Designing a minibinder against a DUF6894 domain-containing protein

The target, a DUF6894 domain-containing protein from Pseudomonadota (possibly a single domain of it): MARYYFDVHDGGPRFDDTGTELAELENVREQAKRLLPDIAREEIPREGDQRTFTVLVKDEGGKPVYSATLTFAGLWLHGQAEPVHLS

The starting binder, 94 residues long: SNLVKEDLVVEDVPVGGIKDPDEARYVVNVTEQLRHAVAHANLIRRQGVTKSAKRSLRTHLWLVREFRENTEVPDLIALHERVERYIEALIAQQ

Backbone model:
């Protein structure tokens, strides 16, 4: 058993002050794969076509052990883009 | 206007001088994460840096900064600093 801290960022940081005791590193990945889509499910419908959600998992010593990112990038294909000049 | 005009290219960080295999793997894996962030930032640059796009860029910037603070490999630090400056410049656009 070791304690891991799941910090999330989706426009601003949400630091995990409590942590979660897990038996194996694979449990870290499993929890991140549940956490990130749950946040995205709640947040993506709210507004905007660009949302990025990331989780950084650190051990008790502050060492990063796992990272995952989920990006939603919507685009109107027929002319509702917010244009900036092409380079 | 003060627009960023070119994509950023993320090159490999040499790992041949790293004796610890776990550290070498960490460098490779973190570089791949940088490539994903930069690929998305490059897309944003080309399509337009909207308000919602800046939100995504801030999230990438946060993670890039976290990784820079957690490595002592000079070439990886330098790569993170280049990525940070690129993303910061995109966010600073009008």
């Amino acid at each position: 058993m070791a304690r891991y801290y799941f910090d999330v960022h989706d426009g601003g940081p949400r630091f995990d002050d409590t942590g979660t005791e897990l038996a194996e590193l694979e449990n870290v990945r499993e929890q991140a794969k549940r956490l990130l889509p749950d946040i995205a499910r709640e947040e993506i419908p709210r507004e905007g076509d660009q949302r990025t959600f990331t989780v950084l998992v650190k051990d008790e010593g502050g060492k990063p052990v796992y990272s995952a990112t989920l990006t939603f990038a919507g685009l109107w294909l027929h002319g509702q883009a917010e244009p900036v000049h092409l380079s | 206007s003060n627009l960023v005009k070119e994509d950023l290219v993320v090159e490999d960080v040499p790992v041949g001088g790293i004796k610890d295999p776990d550290e070498a793997r960490y460098v490779v894996n973190v570089t791949e994460q940088l490539r994903h962030a930069v690929a998305h930032a490059n897309l944003i640059r080309r399509q337009g840096v909207t308000k919602s796009a800046k939100r995504s860029l801030r999230t990438h910037l946060w993670l890039v900064r976290e990784f820079r603070e957690n490595t002592e490999v000079p070439d990886l630090i330098a790569l993170h600093e280049r990525v940070e400056r690129y993303i910061e410049a995109l966010i600073a656009q009008q």

The site consists of target strands and their adjoining loops. Binder helix 2 supplies most of the interface, laying Thr59, Trp62, Leu63 and Phe67 across a patch formed by target His9, Thr52, Thr54 and Leu56. Salt bridges flank the patch, from binder Arg55 to target Glu47 and from binder Glu66 to target Lys58, while helix 1 reaches target Gln50, Ser67 and Thr71. All structures and outcomes here are computed, and none comes from an experiment. Each mutant is built on and compared with the incumbent, the best design so far.

L63Y, in helix 2, is predicted to be neutral. Binder Leu63 rests against target Thr54 and Leu56, whereas tyrosine keeps only Thr54. Binder Phe67 also loses target Leu56, but binder His60 picks up target Thr52. The larger ring seems to trade one contact for another, and the starting design stays.

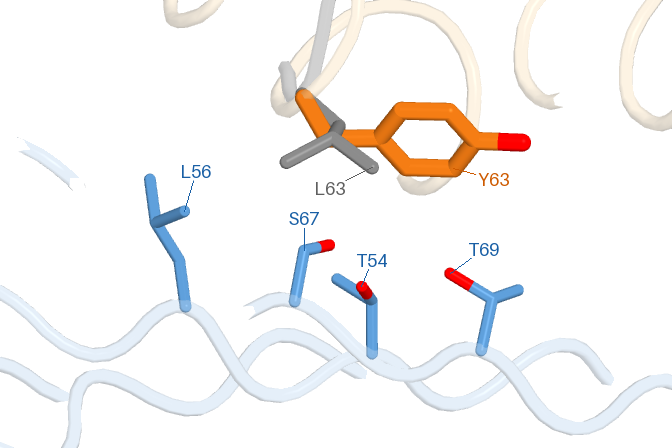
L63Y, with the old side chain in gray, the new one in orange and target Thr54, Leu56, Ser67 and Thr69 in blue. These views use one predicted model apiece and draw its polar contacts as dashes; the discussion ignores those that don't recur across predictions.

H40F in helix 1 with N70H in helix 2 leaves predicted binding about the same. Binder Phe40 still lies against target Thr71 but cannot make histidine's hydrogen bond to target Gln50, which now bonds to binder Thr50. Binder His70 keeps the contact with target Pro64 and adds a hydrogen bond to the target's Gly62 backbone. These changes may offset each other, and neither mutation is kept.

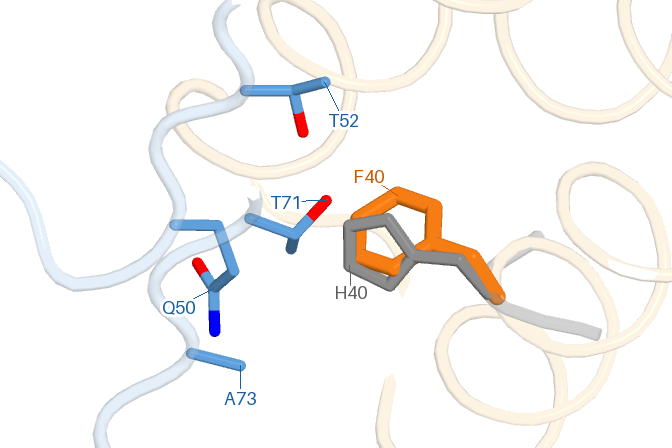
H40F beside target Gln50, Thr52, Thr71 and Ala73.

S52D, near the start of helix 2, gives a predicted gain. The serine sits against target Gln50, while the aspartate instead hydrogen bonds to the backbone of target Asp49. A carboxylate is a good acceptor for a backbone amide, and negative charge generally suits the first turn of a helix, so either effect could contribute. This mutant becomes the incumbent.

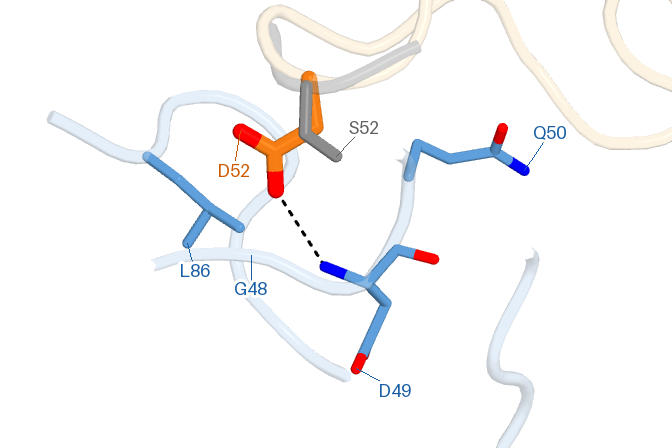
S52D with target Gly48, Asp49, Gln50 and Leu86.

H40Q in helix 1 with Y86F in helix 3 is predicted to improve binding. Binder Gln40 gives up histidine's hydrogen bond to target Gln50 and only grazes target Thr71, and binder position 86 has no lasting target contact with either ring. However, binder Ser56 now meets and hydrogen bonds to target Gln50, and binder Phe67 reaches target Ser67. Glutamine may free Gln50 for a different partner, but the two mutations cannot be credited separately. Both are carried forward.

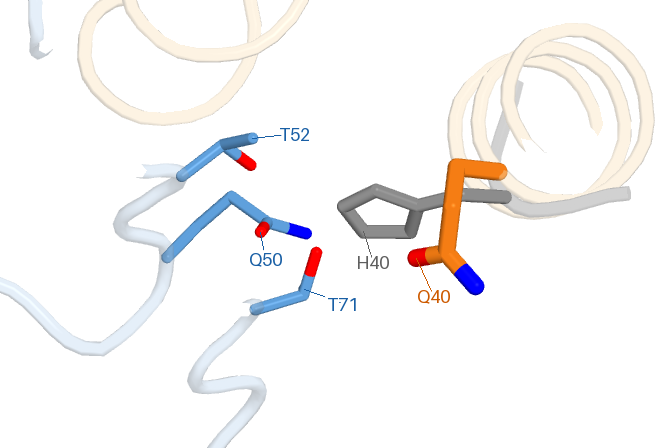
H40Q next to target Gln50, Thr52 and Thr71.

L63M brings a predicted loss. In this incumbent, binder Leu63 presses against target Leu56, whereas methionine only skims target Thr54, Ser67 and Thr69. Tyrosine, neutral in the starting design, at least held on to Thr54, so the position may need a side chain that settles firmly somewhere on this surface.

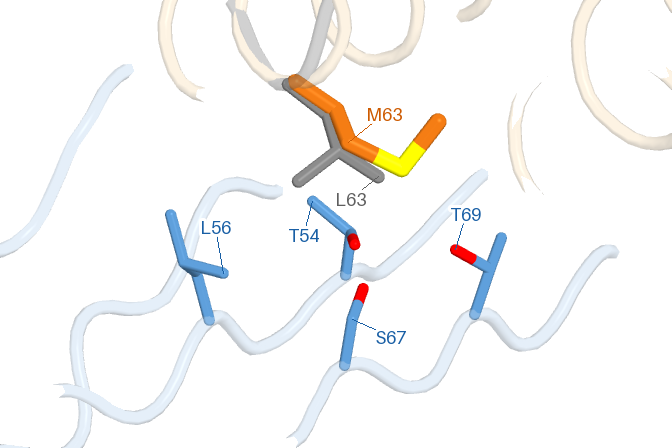
L63M among target Thr54, Leu56, Ser67 and Thr69.

G48Y, in the binder loop before helix 2, is predicted to be deleterious. The glycine makes no persistent contact, and tyrosine merely brushes target Val84, His85 and Leu86. Binder Arg55 gains contact with target Asp10, but the hydrogen bond from binder Ser56 to target Gln50 disappears. Glycine may permit a loop shape that a bulky residue disturbs.

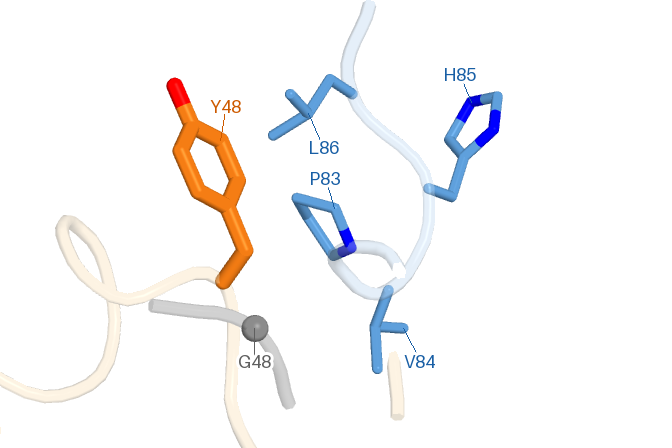
G48Y near target Pro83, Val84, His85 and Leu86.

S56L, in helix 2, causes a large predicted loss. Binder Ser56 nestles against target Gln50 and hydrogen bonds to it and to both the side chain and backbone of target Thr52. The mutant cannot be placed reliably on the target, so its contacts are unknown. Leucine has no hydroxyl and is probably too bulky for this close, polar spot.

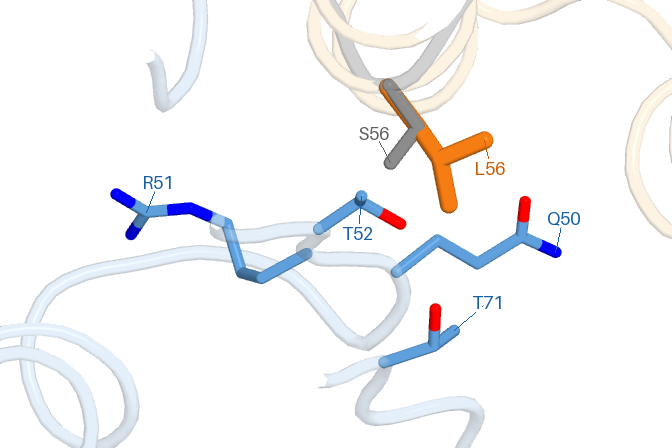
S56L with target Gln50, Arg51, Thr52 and Thr71.

Y26I in helix 1 with T50I in the loop is predicted to impair binding severely. Binder Tyr26 lightly touches target Pro64 and binder Thr50 leans on target Val84, but neither isoleucine holds a contact. Binder Val49 and Ala53 now meet target Gln50 as binder Ser56 loses its hold there, and binder Arg55 exchanges packing against target Arg51 for a bond to the target's Asp10 backbone. The start of helix 2 appears to sit differently, though either mutation could be responsible.

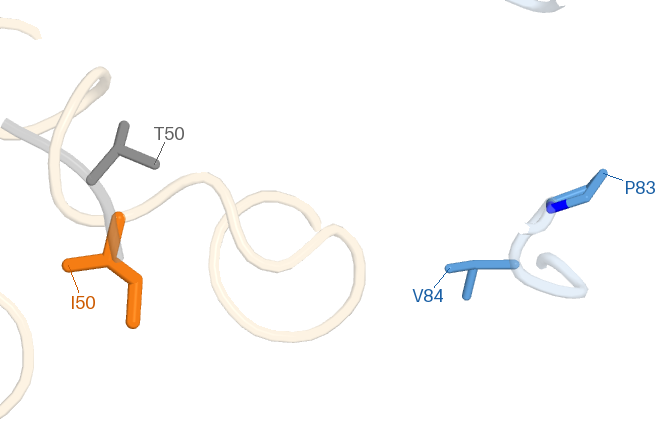
T50I beside target Pro83 and Val84.

For D52K, the predicted loss is large. In the incumbent, binder Asp52 makes only glancing contact with target Gly48, Asp49 and Gln50, and lysine is similarly loose against target Glu47, Gly48 and Gln50. It forms no salt bridge despite the nearby acids, and binder Ser56 loses both its packing and its hydrogen bond with target Gln50. This suggests that aspartate matters for shaping the start of the helix, where positive charge is generally unfavorable.

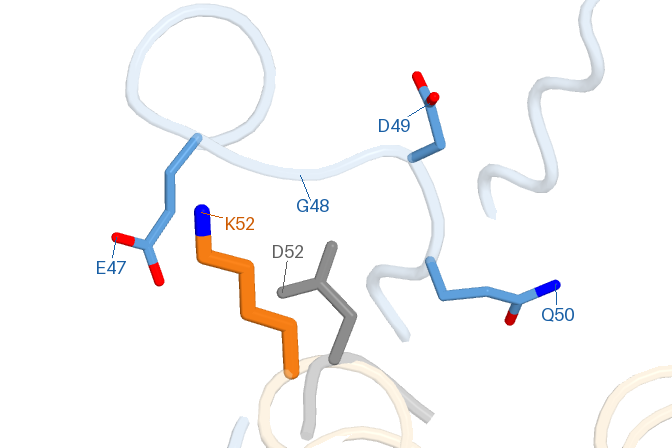
D52K facing target Glu47, Gly48, Asp49 and Gln50.

G48F in the loop with R55L in helix 2 is predicted to be strongly deleterious. Like the glycine, binder Phe48 has no stable target contact. Binder Arg55 lies against target Gly11 and Arg51, while leucine keeps only Gly11, shedding both the packing and the like-charge pairing with Arg51. Binder Asp52 gains a bond to the target's Gly48 backbone, but binder Ser56 loses its bond to target Gln50. Since tyrosine at binder position 48 is unfavorable alone, R55L cannot be assigned all the blame.

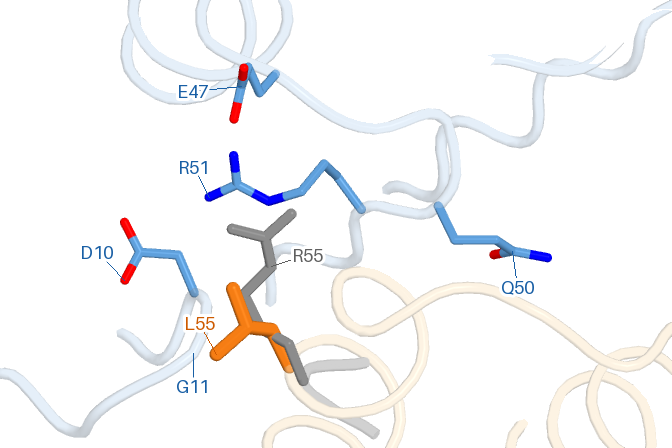
R55L among target Asp10, Gly11, Glu47, Gln50 and Arg51.

E66D, in helix 2, is predicted to impair binding. The shorter acid keeps glutamate's salt bridge to target Lys58 and its contact with Leu56, and adds contacts with target Asp7, His9 and Phe15. It hydrogen bonds to target His9 as binder Thr59 loses that bond. Binder Arg55 also shifts from target Gly11 to Asp10, and binder Ser56 no longer bonds to target Gln50. Repulsion from target Asp7 and the rearranged bonds plausibly outweigh the added contacts.

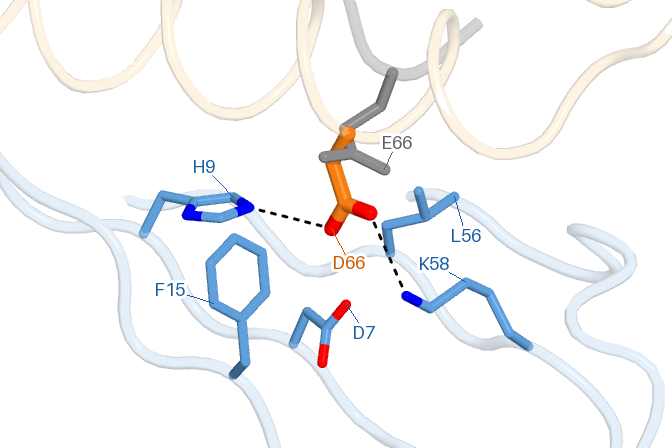
E66D with target Asp7, His9, Phe15, Leu56 and Lys58.

R58E, also in helix 2, yields a predicted loss. Both side chains just reach target His9 and Gly11, and the mutant lacks the bond between binder Ser56 and target Gln50. A negative charge may be poorly suited to a stretch of the target that carries Asp7 and Asp10.

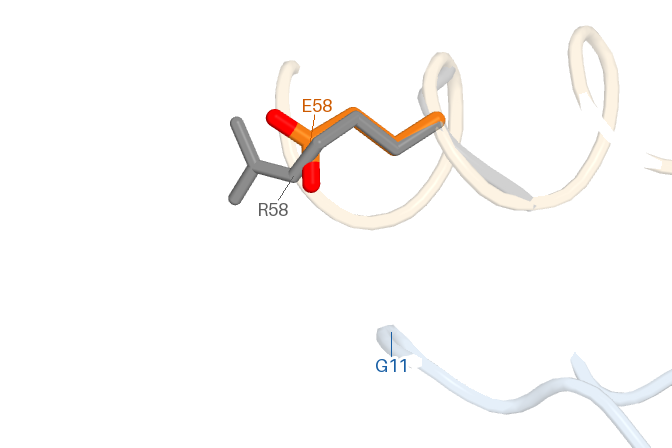
R58E near target Gly11.

R58M is predicted to be deleterious as well. Methionine retains the same faint contacts with target His9 and Gly11, so the contacts do not explain the result. With both an acidic and an uncharged replacement disfavored, arginine's positive charge may be useful, either toward the target or within the binder.

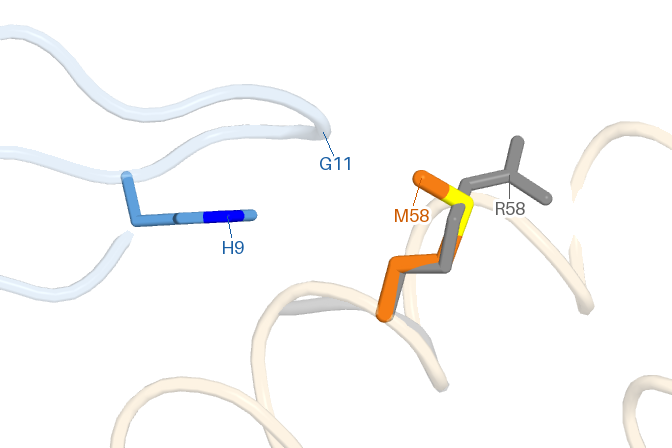
R58M beside target His9 and Gly11.

Q40H in helix 1 with I91E in helix 3 produces a large predicted loss. The restored histidine regains its bond to target Gln50 and firmer contact with Thr71, while binder Ser56, His60 and Phe67 lose their packing against target Gln50, Thr52 and Ser67, respectively. Binder position 91 has no sustained target contact either way, but a charge replacing isoleucine could unsettle the fold. The result fits a preference for glutamine at binder position 40 without proving it.

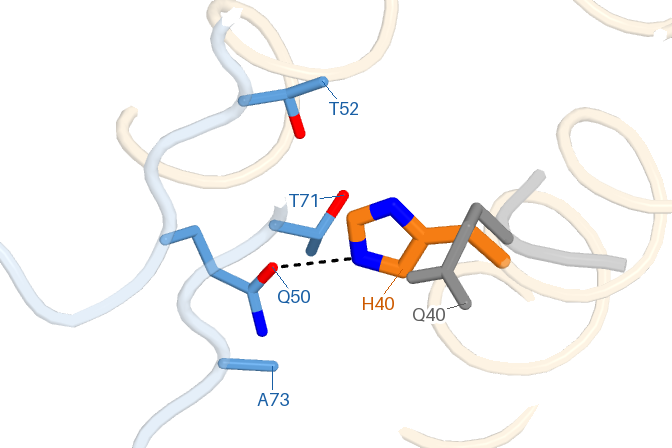
Q40H next to target Gln50, Thr52, Thr71 and Ala73.

With A53S, early in helix 2, binding is predicted to be impaired. Alanine and serine both make marginal contact with target Gln50, and the only contact lost is a distant one, between binder Phe67 and target Ser67. The local contacts offer no explanation, although serine's lower helix propensity might.

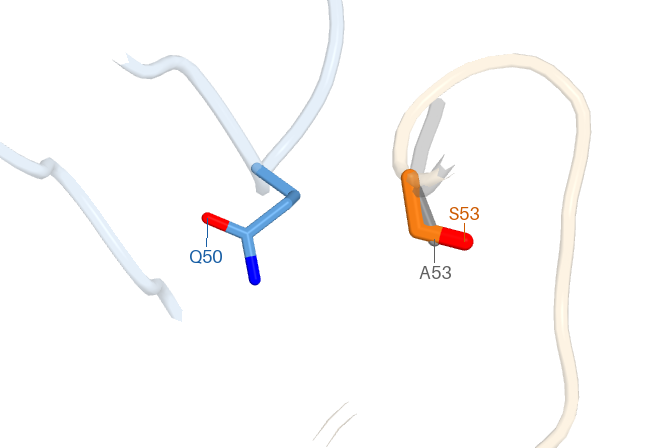
A53S beside target Gln50.

D52N with A53F, adjacent in helix 2, leads to a large predicted loss. Binder Asn52 stays loosely associated with target Gly48 and Gln50, while Phe53 sits more firmly against target Gln50 than alanine does. Meanwhile, target Thr52 loses its backbone bond to binder Ser56 and its contact with binder His60. The missing charge, the added bulk or both may displace the helix.

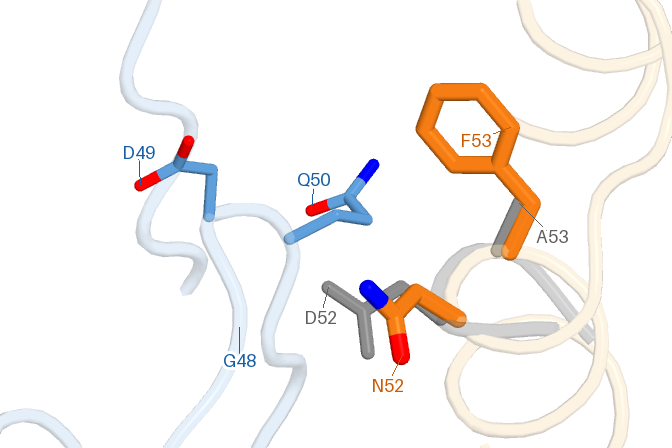
D52N and A53F with target Gly48, Asp49 and Gln50.

A37P, in helix 1, is predicted to be beneficial. Neither alanine nor proline engages the target consistently, so the effect appears indirect. Binder Gln33 adds packing and a backbone hydrogen bond with target Ser67, and binder His36 gains a hydrogen bond to target Thr71. Binder Ser56 loses its packing against target Gln50 but keeps the hydrogen bond. Proline usually disrupts a helix, and here a local bend may present its neighbors better to the target strands. The mutation is kept.

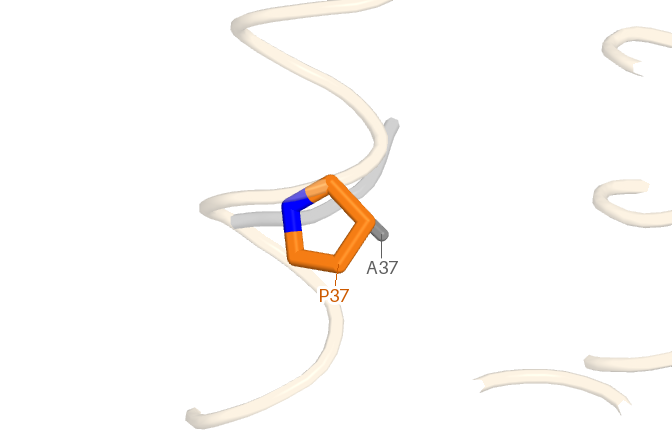
A37P, with no target residue close enough to be drawn.

The best design overall carries A37P, H40Q, S52D and Y86F. It shows a large predicted gain over the start, and its interface is modelled with confidence.

Its sequence: SNLVKEDLVVEDVPVGGIKDPDEARYVVNVTEQLRHPVAQANLIRRQGVTKDAKRSLRTHLWLVREFRENTEVPDLIALHERVERFIEALIAQQ

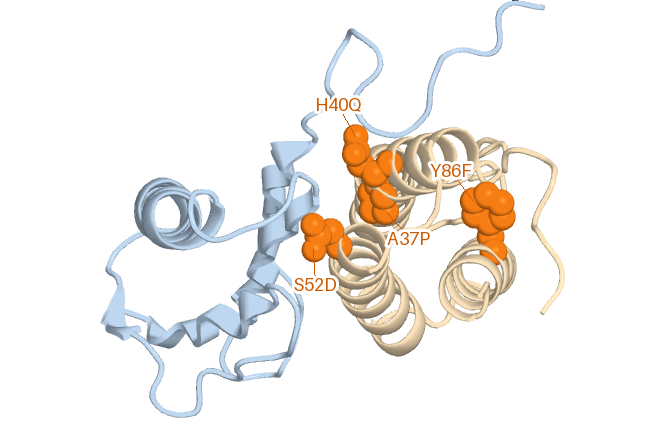
The whole final complex, with the target in pale blue, the binder in pale orange and side chains that differ from the start as orange spheres.

For this target, the predictions favor a helix anchored by small polar side chains. Binder Ser56 hydrogen bonds along target Gln50, Arg51 and Thr52, with binder Thr59 bonding to target His9 and binder His60 to target Thr52. Many disfavored mutants lose the bond from binder Ser56 to target Gln50, although keeping it is no guarantee. Farther along, hydrophobic Trp62, Leu63 and Phe67 of the binder gather around target Leu56, and the long charged side chains of binder Arg55 and Glu66 pair with target Glu47 and Lys58. The roles of binder Thr59, His60, Trp62 and Phe67 rest on modelled contacts alone, as none is mutated here.

On binder helix 1, the predictions favor polar Gln33 and His36 against target Ser67 and Thr71, apparently helped by Pro37, while Gln40 is supported only in combination with binder Phe86. Binder residues with little direct contact matter too, with glycine preferred at 48, aspartate at 52, alanine at 53 and arginine at 58. The binder changes to avoid are bulk at 48 or 56, lysine at 52, serine at 53, removal of the positive charge at 58, methionine at 63, and a shorter acid at 66 that sits close to target Asp7.